Sequence changes in a minibinder designed against UPF0235 protein CEE42_14275

The starting design was an 89-residue minibinder of helices and strands, and modelling could not place it reliably on its target, the UPF0235 protein CEE42_14275 from Candidatus Lokiarchaeota. Every structure and binding outcome described here came from computation, not from experiment.

Target sequence, possibly one domain of the protein: MDFIKIKSNNLYLLGIRVKTNSKKREILRCSETDYNLTILLRSKPIQNKANRELLNLIKKKLKVSSDQVQIIAGLKKADKILQVSFSENIVESDIINRIFN

Starting design: GKKEKLKVRVFNDSDDPERKEKLKKLVEEIEKLDANMSDEELKKEVARLIKKYFGVNPEKDLSVPSKKRRIVVFFKDEDGVILLTIIRQ

Each candidate was made from the best design so far and compared with it. Residues belong to the binder unless identified as the target's.

1. The first candidate combined F11L in strand 1 with L83K in strand 4, and its predicted affinity was lower. One change removed an aromatic ring and the other put a charge in place of a hydrophobic side chain. Neither design had a dependable placement on the target, so contacts could not explain the loss. Both changes were dropped.

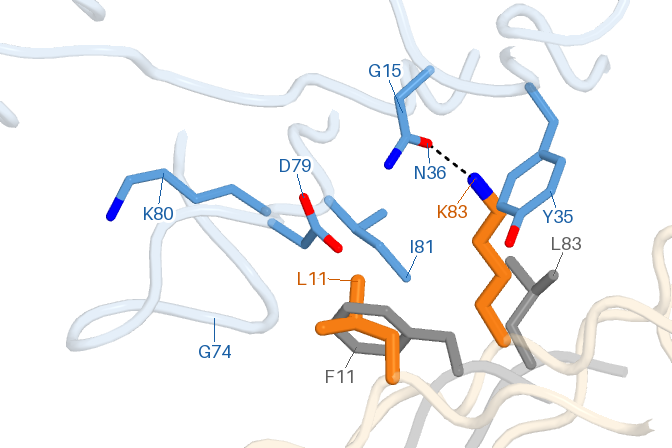
F11L and L83K with target residues including Y35, D79, K80 and I81; in the close-ups, old side chains are gray, new ones orange and target residues blue. Here and below, any dashes link polar atoms that lie close in one sampled model; a bond that most other predictions lack is treated as absent in the text.

2. R9Y in strand 1, together with D13A in a loop, also lowered predicted affinity. The pair replaced a positive side chain with an aromatic one and a negative side chain with a methyl group. The binding geometry remained uncertain, and the effects of the two changes could not be separated.

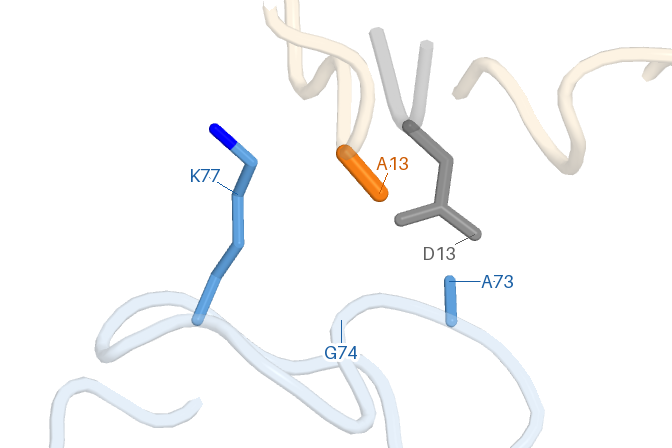
D13A with target residues A73, G74 and K77.

3. With F11M alone, predicted affinity was lower than for the starting design. Methionine is hydrophobic but flexible, and lacks the flat face of phenylalanine. This suggested that the ring was useful at position 11, although there was no settled pose to show how.

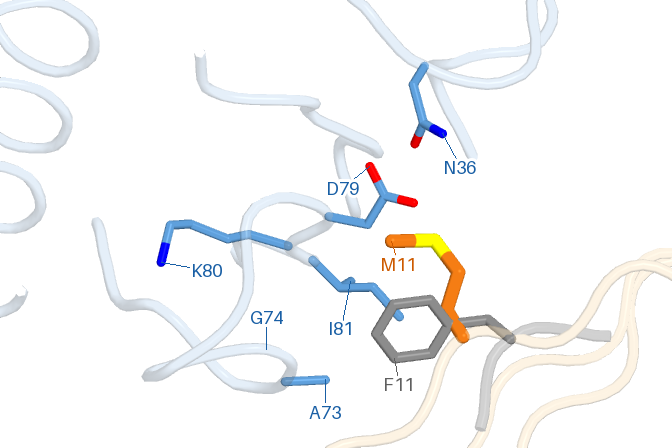
F11M with target residues including A73, D79, K80 and I81.

4. T85S, in strand 4, gave a lower predicted affinity. Serine retains the hydroxyl of threonine but lacks its methyl group and is less inclined to form a strand. Either difference may have mattered, but the complex was too uncertain to tell.

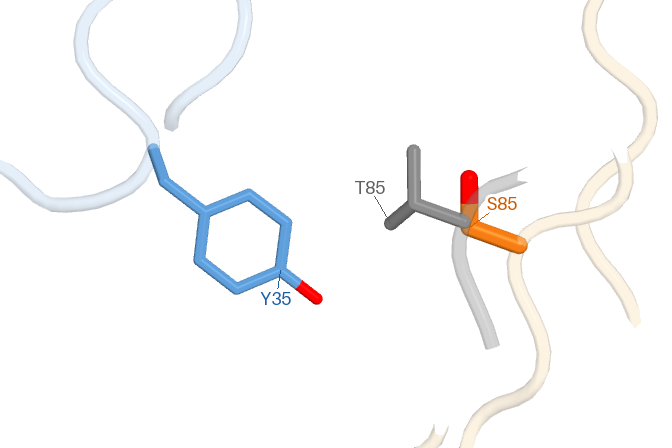
T85S with target residue Y35.

5. Two loop changes, D13Q and L62S, were made together, and predicted affinity fell. They removed a negative charge at one site and a hydrophobic side chain at the other. No trustworthy contacts were available to explain the result, and the starting design remained the best design so far.

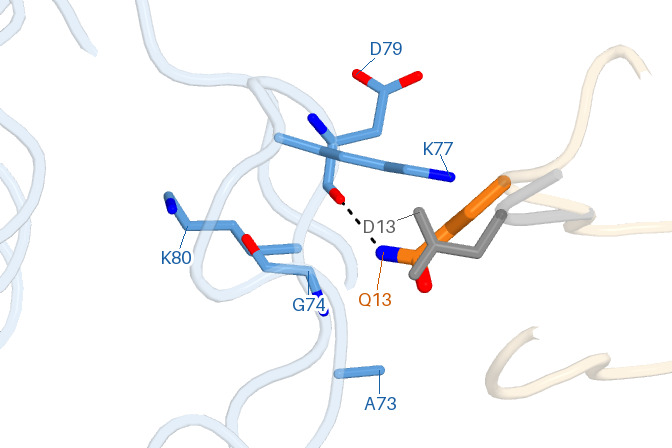
D13Q with target residues including G74, K77 and D79, the earlier binder overlaid on the candidate's pose.

6. The loop change K60A left predicted affinity about the same. In this model A60 grazed target K7. Removing a positive charge near a target lysine might have eased repulsion, but no clear benefit appeared and the change was not kept.

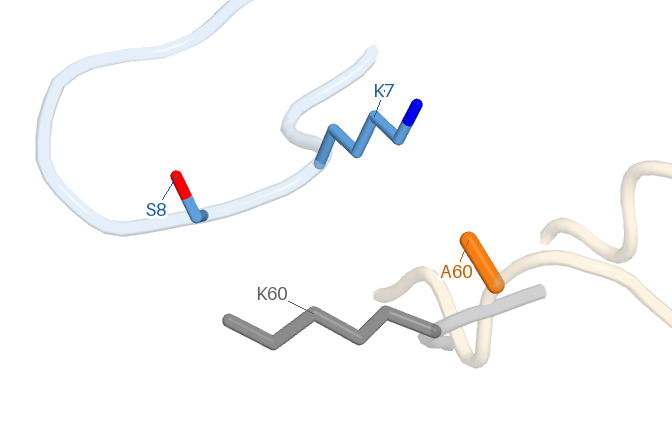
K60A with target residues K7 and S8.

7. A candidate carrying R9H in strand 1, S63T in strand 2 and D77A in a loop had a higher predicted affinity. The binder now took a defined position, with H9 resting against target Y35 and T63 lightly touching target I6, while A77 made no lasting contact. A histidine ring can lie against a tyrosine, and threonine suits a strand, so both were plausible contributors, though none of the changes was tested alone. All three were carried forward.

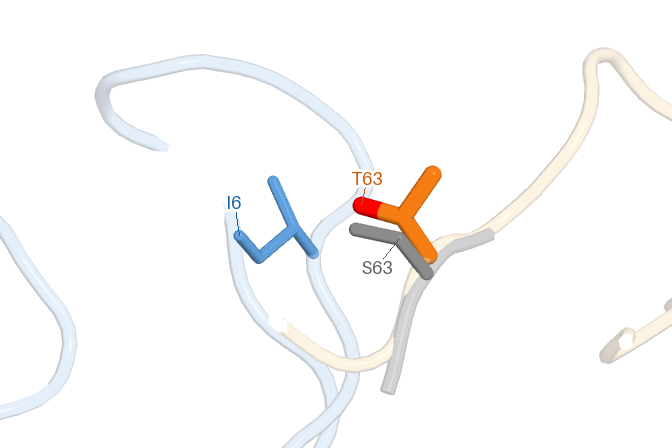
S63T with target residue I6.

8. Predicted affinity was far lower after the loop change D61V. D61 had made no persistent contact with the target, yet with valine there the binder could no longer be placed with confidence. Lost side-chain contacts therefore did not account for the drop. Aspartate often supports turns that branched valine fits poorly, so an altered loop shape was one possible cause. D61 was retained.

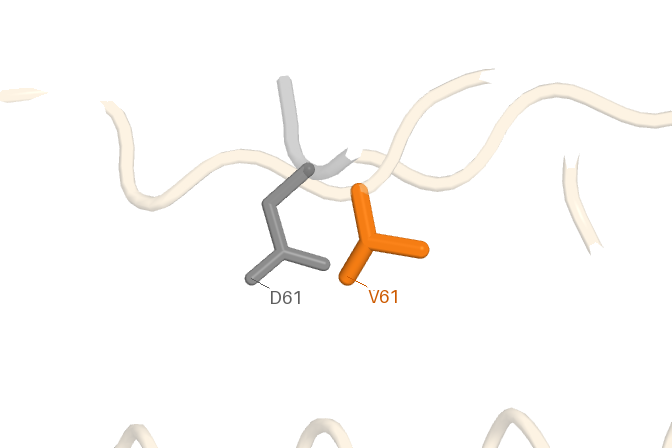
D61V, with no target residue near enough to be drawn.

9. L62E, in the same loop, lowered predicted affinity. L62 had lain against target K7, and the glutamate variant had no well-defined pose. Although glutamate could in principle pair with lysine, the result suggested that a hydrophobic side chain served better here, either against the hydrocarbon stem of the lysine or within the binder itself.

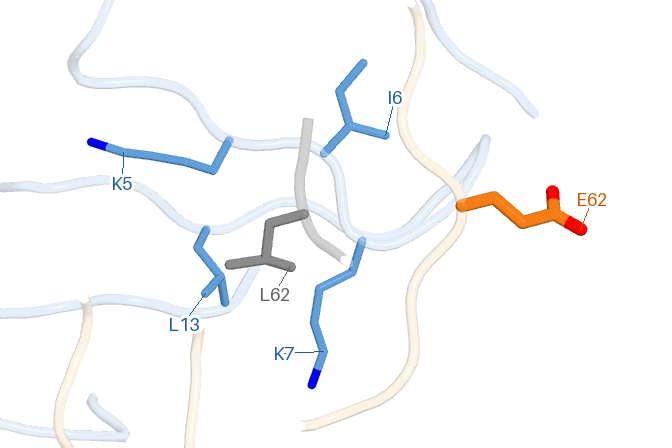
L62E with target residues K5, I6, K7 and L13, the candidate overlaid on the earlier design's pose.

10. P65D in strand 2 and I87K in strand 4 together raised predicted affinity. D65 sat against target I6, as the proline had, whereas position 87 exchanged its contact with target Y35 for a salt bridge to target D2. The binder also shifted. K68 gained a hydrogen bond to the backbone of target M1 and a salt bridge to target E92, and R70 gained a hydrogen bond to the backbone of target I4 while losing its packing against target D2. The new charge pairs may have helped, as may removing a proline from a strand, but credit could not be divided. Both changes were kept.

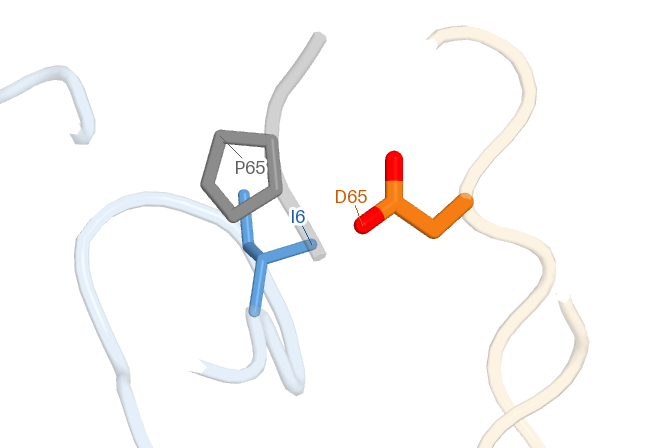
P65D with target residue I6, the earlier binder overlaid on the candidate's pose.

11. The next candidate paired V46I in helix 2 with R70E in strand 3, and predicted affinity was higher. Position 46 had no stable contact with the target before or after. R70 had formed a salt bridge with target D2 and a hydrogen bond to the backbone of target I4; E70 instead paired with target K5, while lying near the like charge of target D2. Elsewhere, T63 settled against target I6 and L83 lost contact with target K5. Like charges also drew together, D65 near target E92 and K68 near target K5. The new salt bridge may have outweighed these costs, although an internal effect of I46 was not excluded. This became the best design so far.

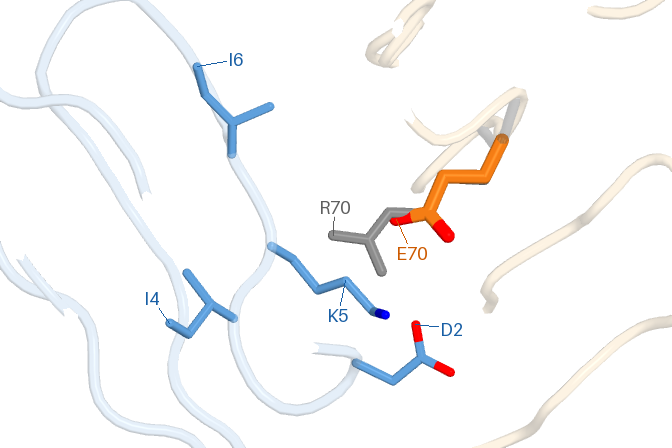
R70E with target residues D2, I4, K5 and I6.

12. I30V in helix 1, combined with T85S, made little difference to predicted affinity. Neither residue at position 30 engaged the target steadily. T85 had fitted against target K5 and Y35, which the smaller serine only brushed. Meanwhile E70 gained packing against target K5 and was no longer close to target D2, and F74 met target I81. Gains and losses may have cancelled, and neither change was adopted.

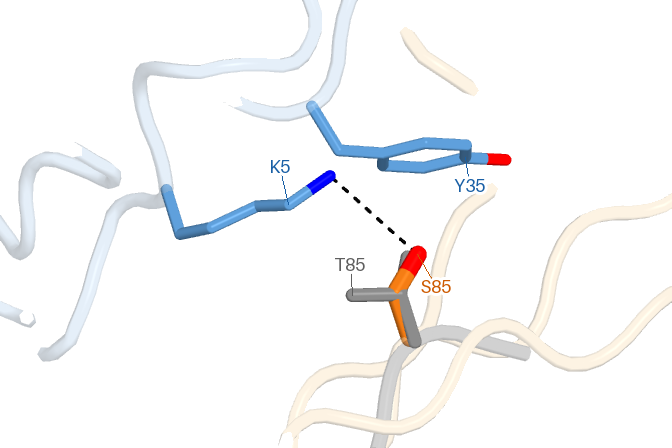
T85S with target residues K5 and Y35.

13. For D13W, predicted affinity was lower. The backbone of D13 had made a hydrogen bond to target K77. Tryptophan spread across target A73, G74, K77 and I81 and hydrogen-bonded to the backbone of target D79, but nearby F11 left target A73, D79 and K80 for target Y35. The large ring thus appeared to gain its contacts at the expense of F11. Loss of the negative charge may also have counted, consistent with the earlier candidates containing D13A and D13Q, although each of those carried a second change. D13 stayed.

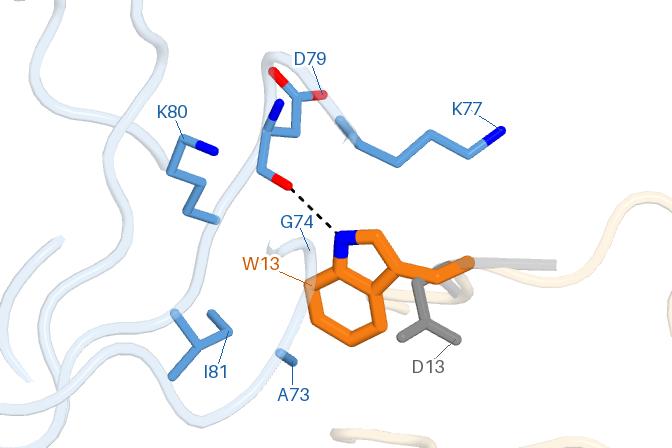
D13W with target residues A73, G74, K77, D79, K80 and I81.

14. The single change V81P, in strand 4, gave a higher predicted affinity. Proline lay against target A73 just as valine had, and D13 gained a hydrogen bond to the backbone of target G74. Because proline restricts backbone motion, it may have steadied this part of the binder in a shape that suited the target loop. P81 was carried forward.

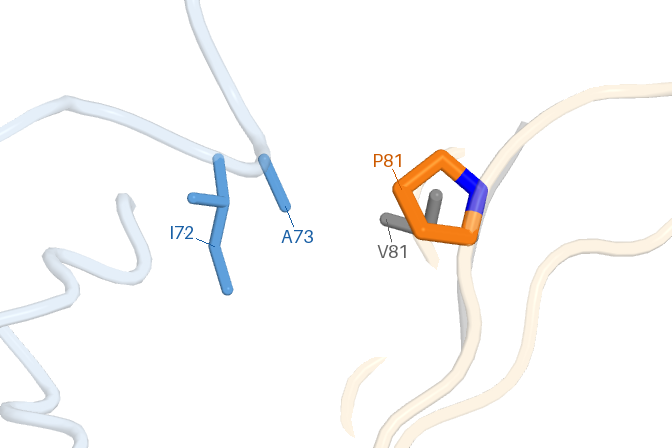
V81P with target residues I72 and A73.

15. When T85S was made alone in this background, predicted affinity fell. Close packing against target K5 and Y35 again dwindled to a light touch. F11 also moved away from target A73, D79 and K80 to target K5, G15 and Y35. The threonine methyl group probably helped to seat the binder, in keeping with candidate 4. Its importance seemed to depend on context, since candidate 12, which carried I30V and lacked P81, had tolerated serine without this movement of F11.

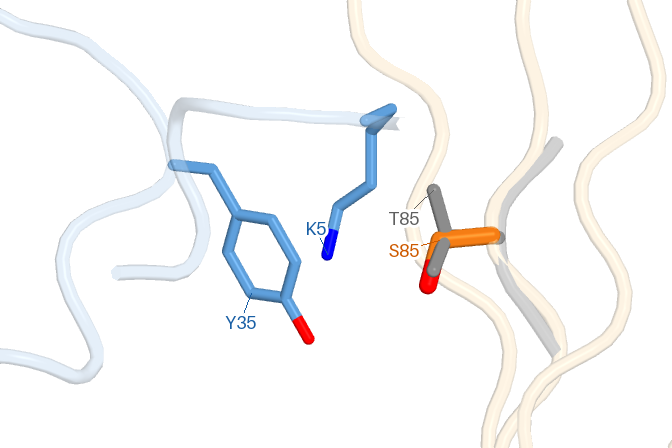
T85S beside target residues K5 and Y35.

16. E70D, which shortened the acidic side chain in strand 3 by one methylene group, lowered predicted affinity. The salt bridge to target K5 disappeared, while the like charge of target D2 stayed close. Aspartate apparently kept the repulsion but lacked the reach for the compensating attraction, and E70 was retained.

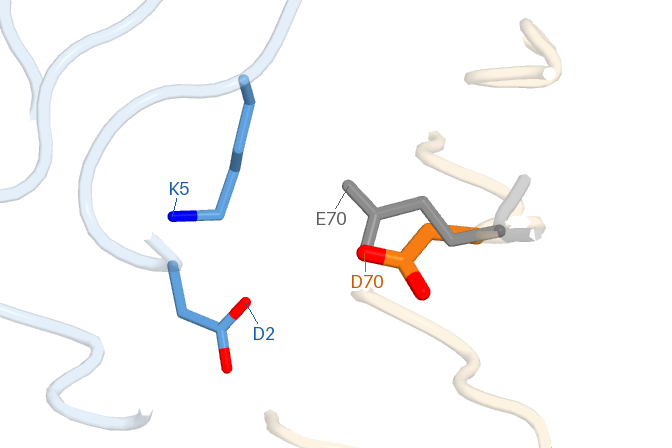
E70D with target residues D2 and K5.

17. With the loop change L62I, predicted affinity was essentially unchanged. By this stage L62 made no consistent contact with the target, and isoleucine only skimmed target K7. The position seemed to tolerate another hydrophobic residue of the same size, but the change was not taken up.

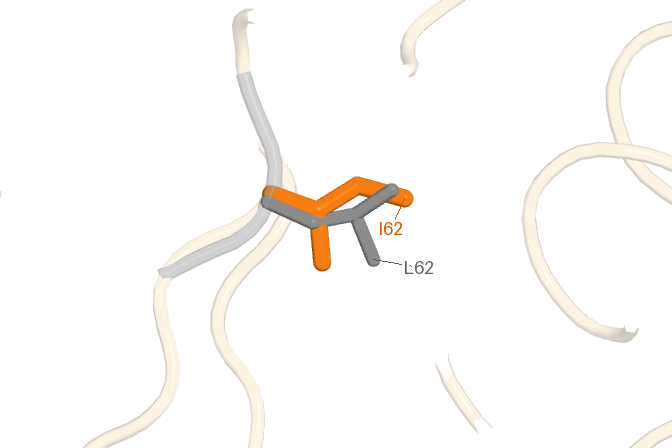
L62I, with no target residue near enough to be drawn.

The best design overall was candidate 14, which carried R9H, V46I, S63T, P65D, R70E, D77A, V81P and I87K. Its predicted affinity was far higher than that of the starting design, and its interface was modelled with confidence.

Final design: GKKEKLKVHVFNDSDDPERKEKLKKLVEEIEKLDANMSDEELKKEIARLIKKYFGVNPEKDLTVDSKKREIVVFFKAEDGPILLTIKRQ

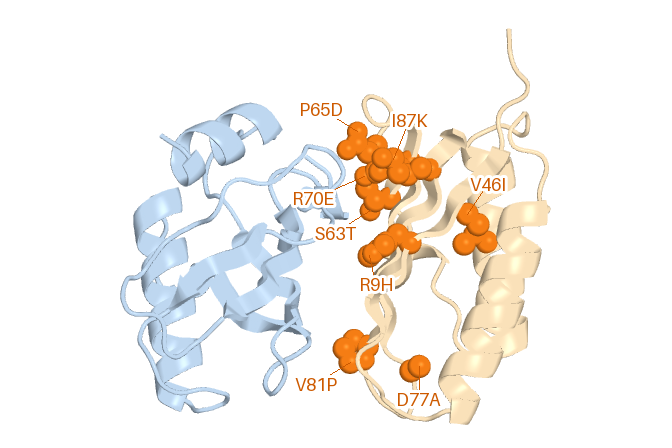
The whole final complex, with the target pale blue, the binder pale orange and side chains that differ from the start shown as orange spheres.

The predictions favored a binder that laid hydrophobic and ring-bearing strand residues against the target. An aromatic F11 covered target A73, D79, K80 and I81, alongside F74 on target L13 and I72, L83 on target I81 and a rigid P81 on target A73. H9 met target Y35, V72 met target K5, and T85 reached both, with threonine generally preferred to serine. Along the target's first strand, T63 and D65 rested on target I6, while T63 and the backbone of D61 hydrogen-bonded to target K7. Several of these roles rested on modelled contacts alone, since the positions were never varied singly.

Around this surface, the favored design placed opposite charges within reach of the target's own: D13 and D15 for target K77, a full-length glutamate at 70 for target K5, K68 for target E92 and K87 for target D2. Hydrogen bonds from D13 to target G74, and from K68 to target M1 and I4, also engaged the target's backbone. The predictions disfavored losing the ring at 11, a bulky tryptophan at 13, an acid at 62, a shortened acid at 70 and, most strongly, valine in place of the loop aspartate at 61.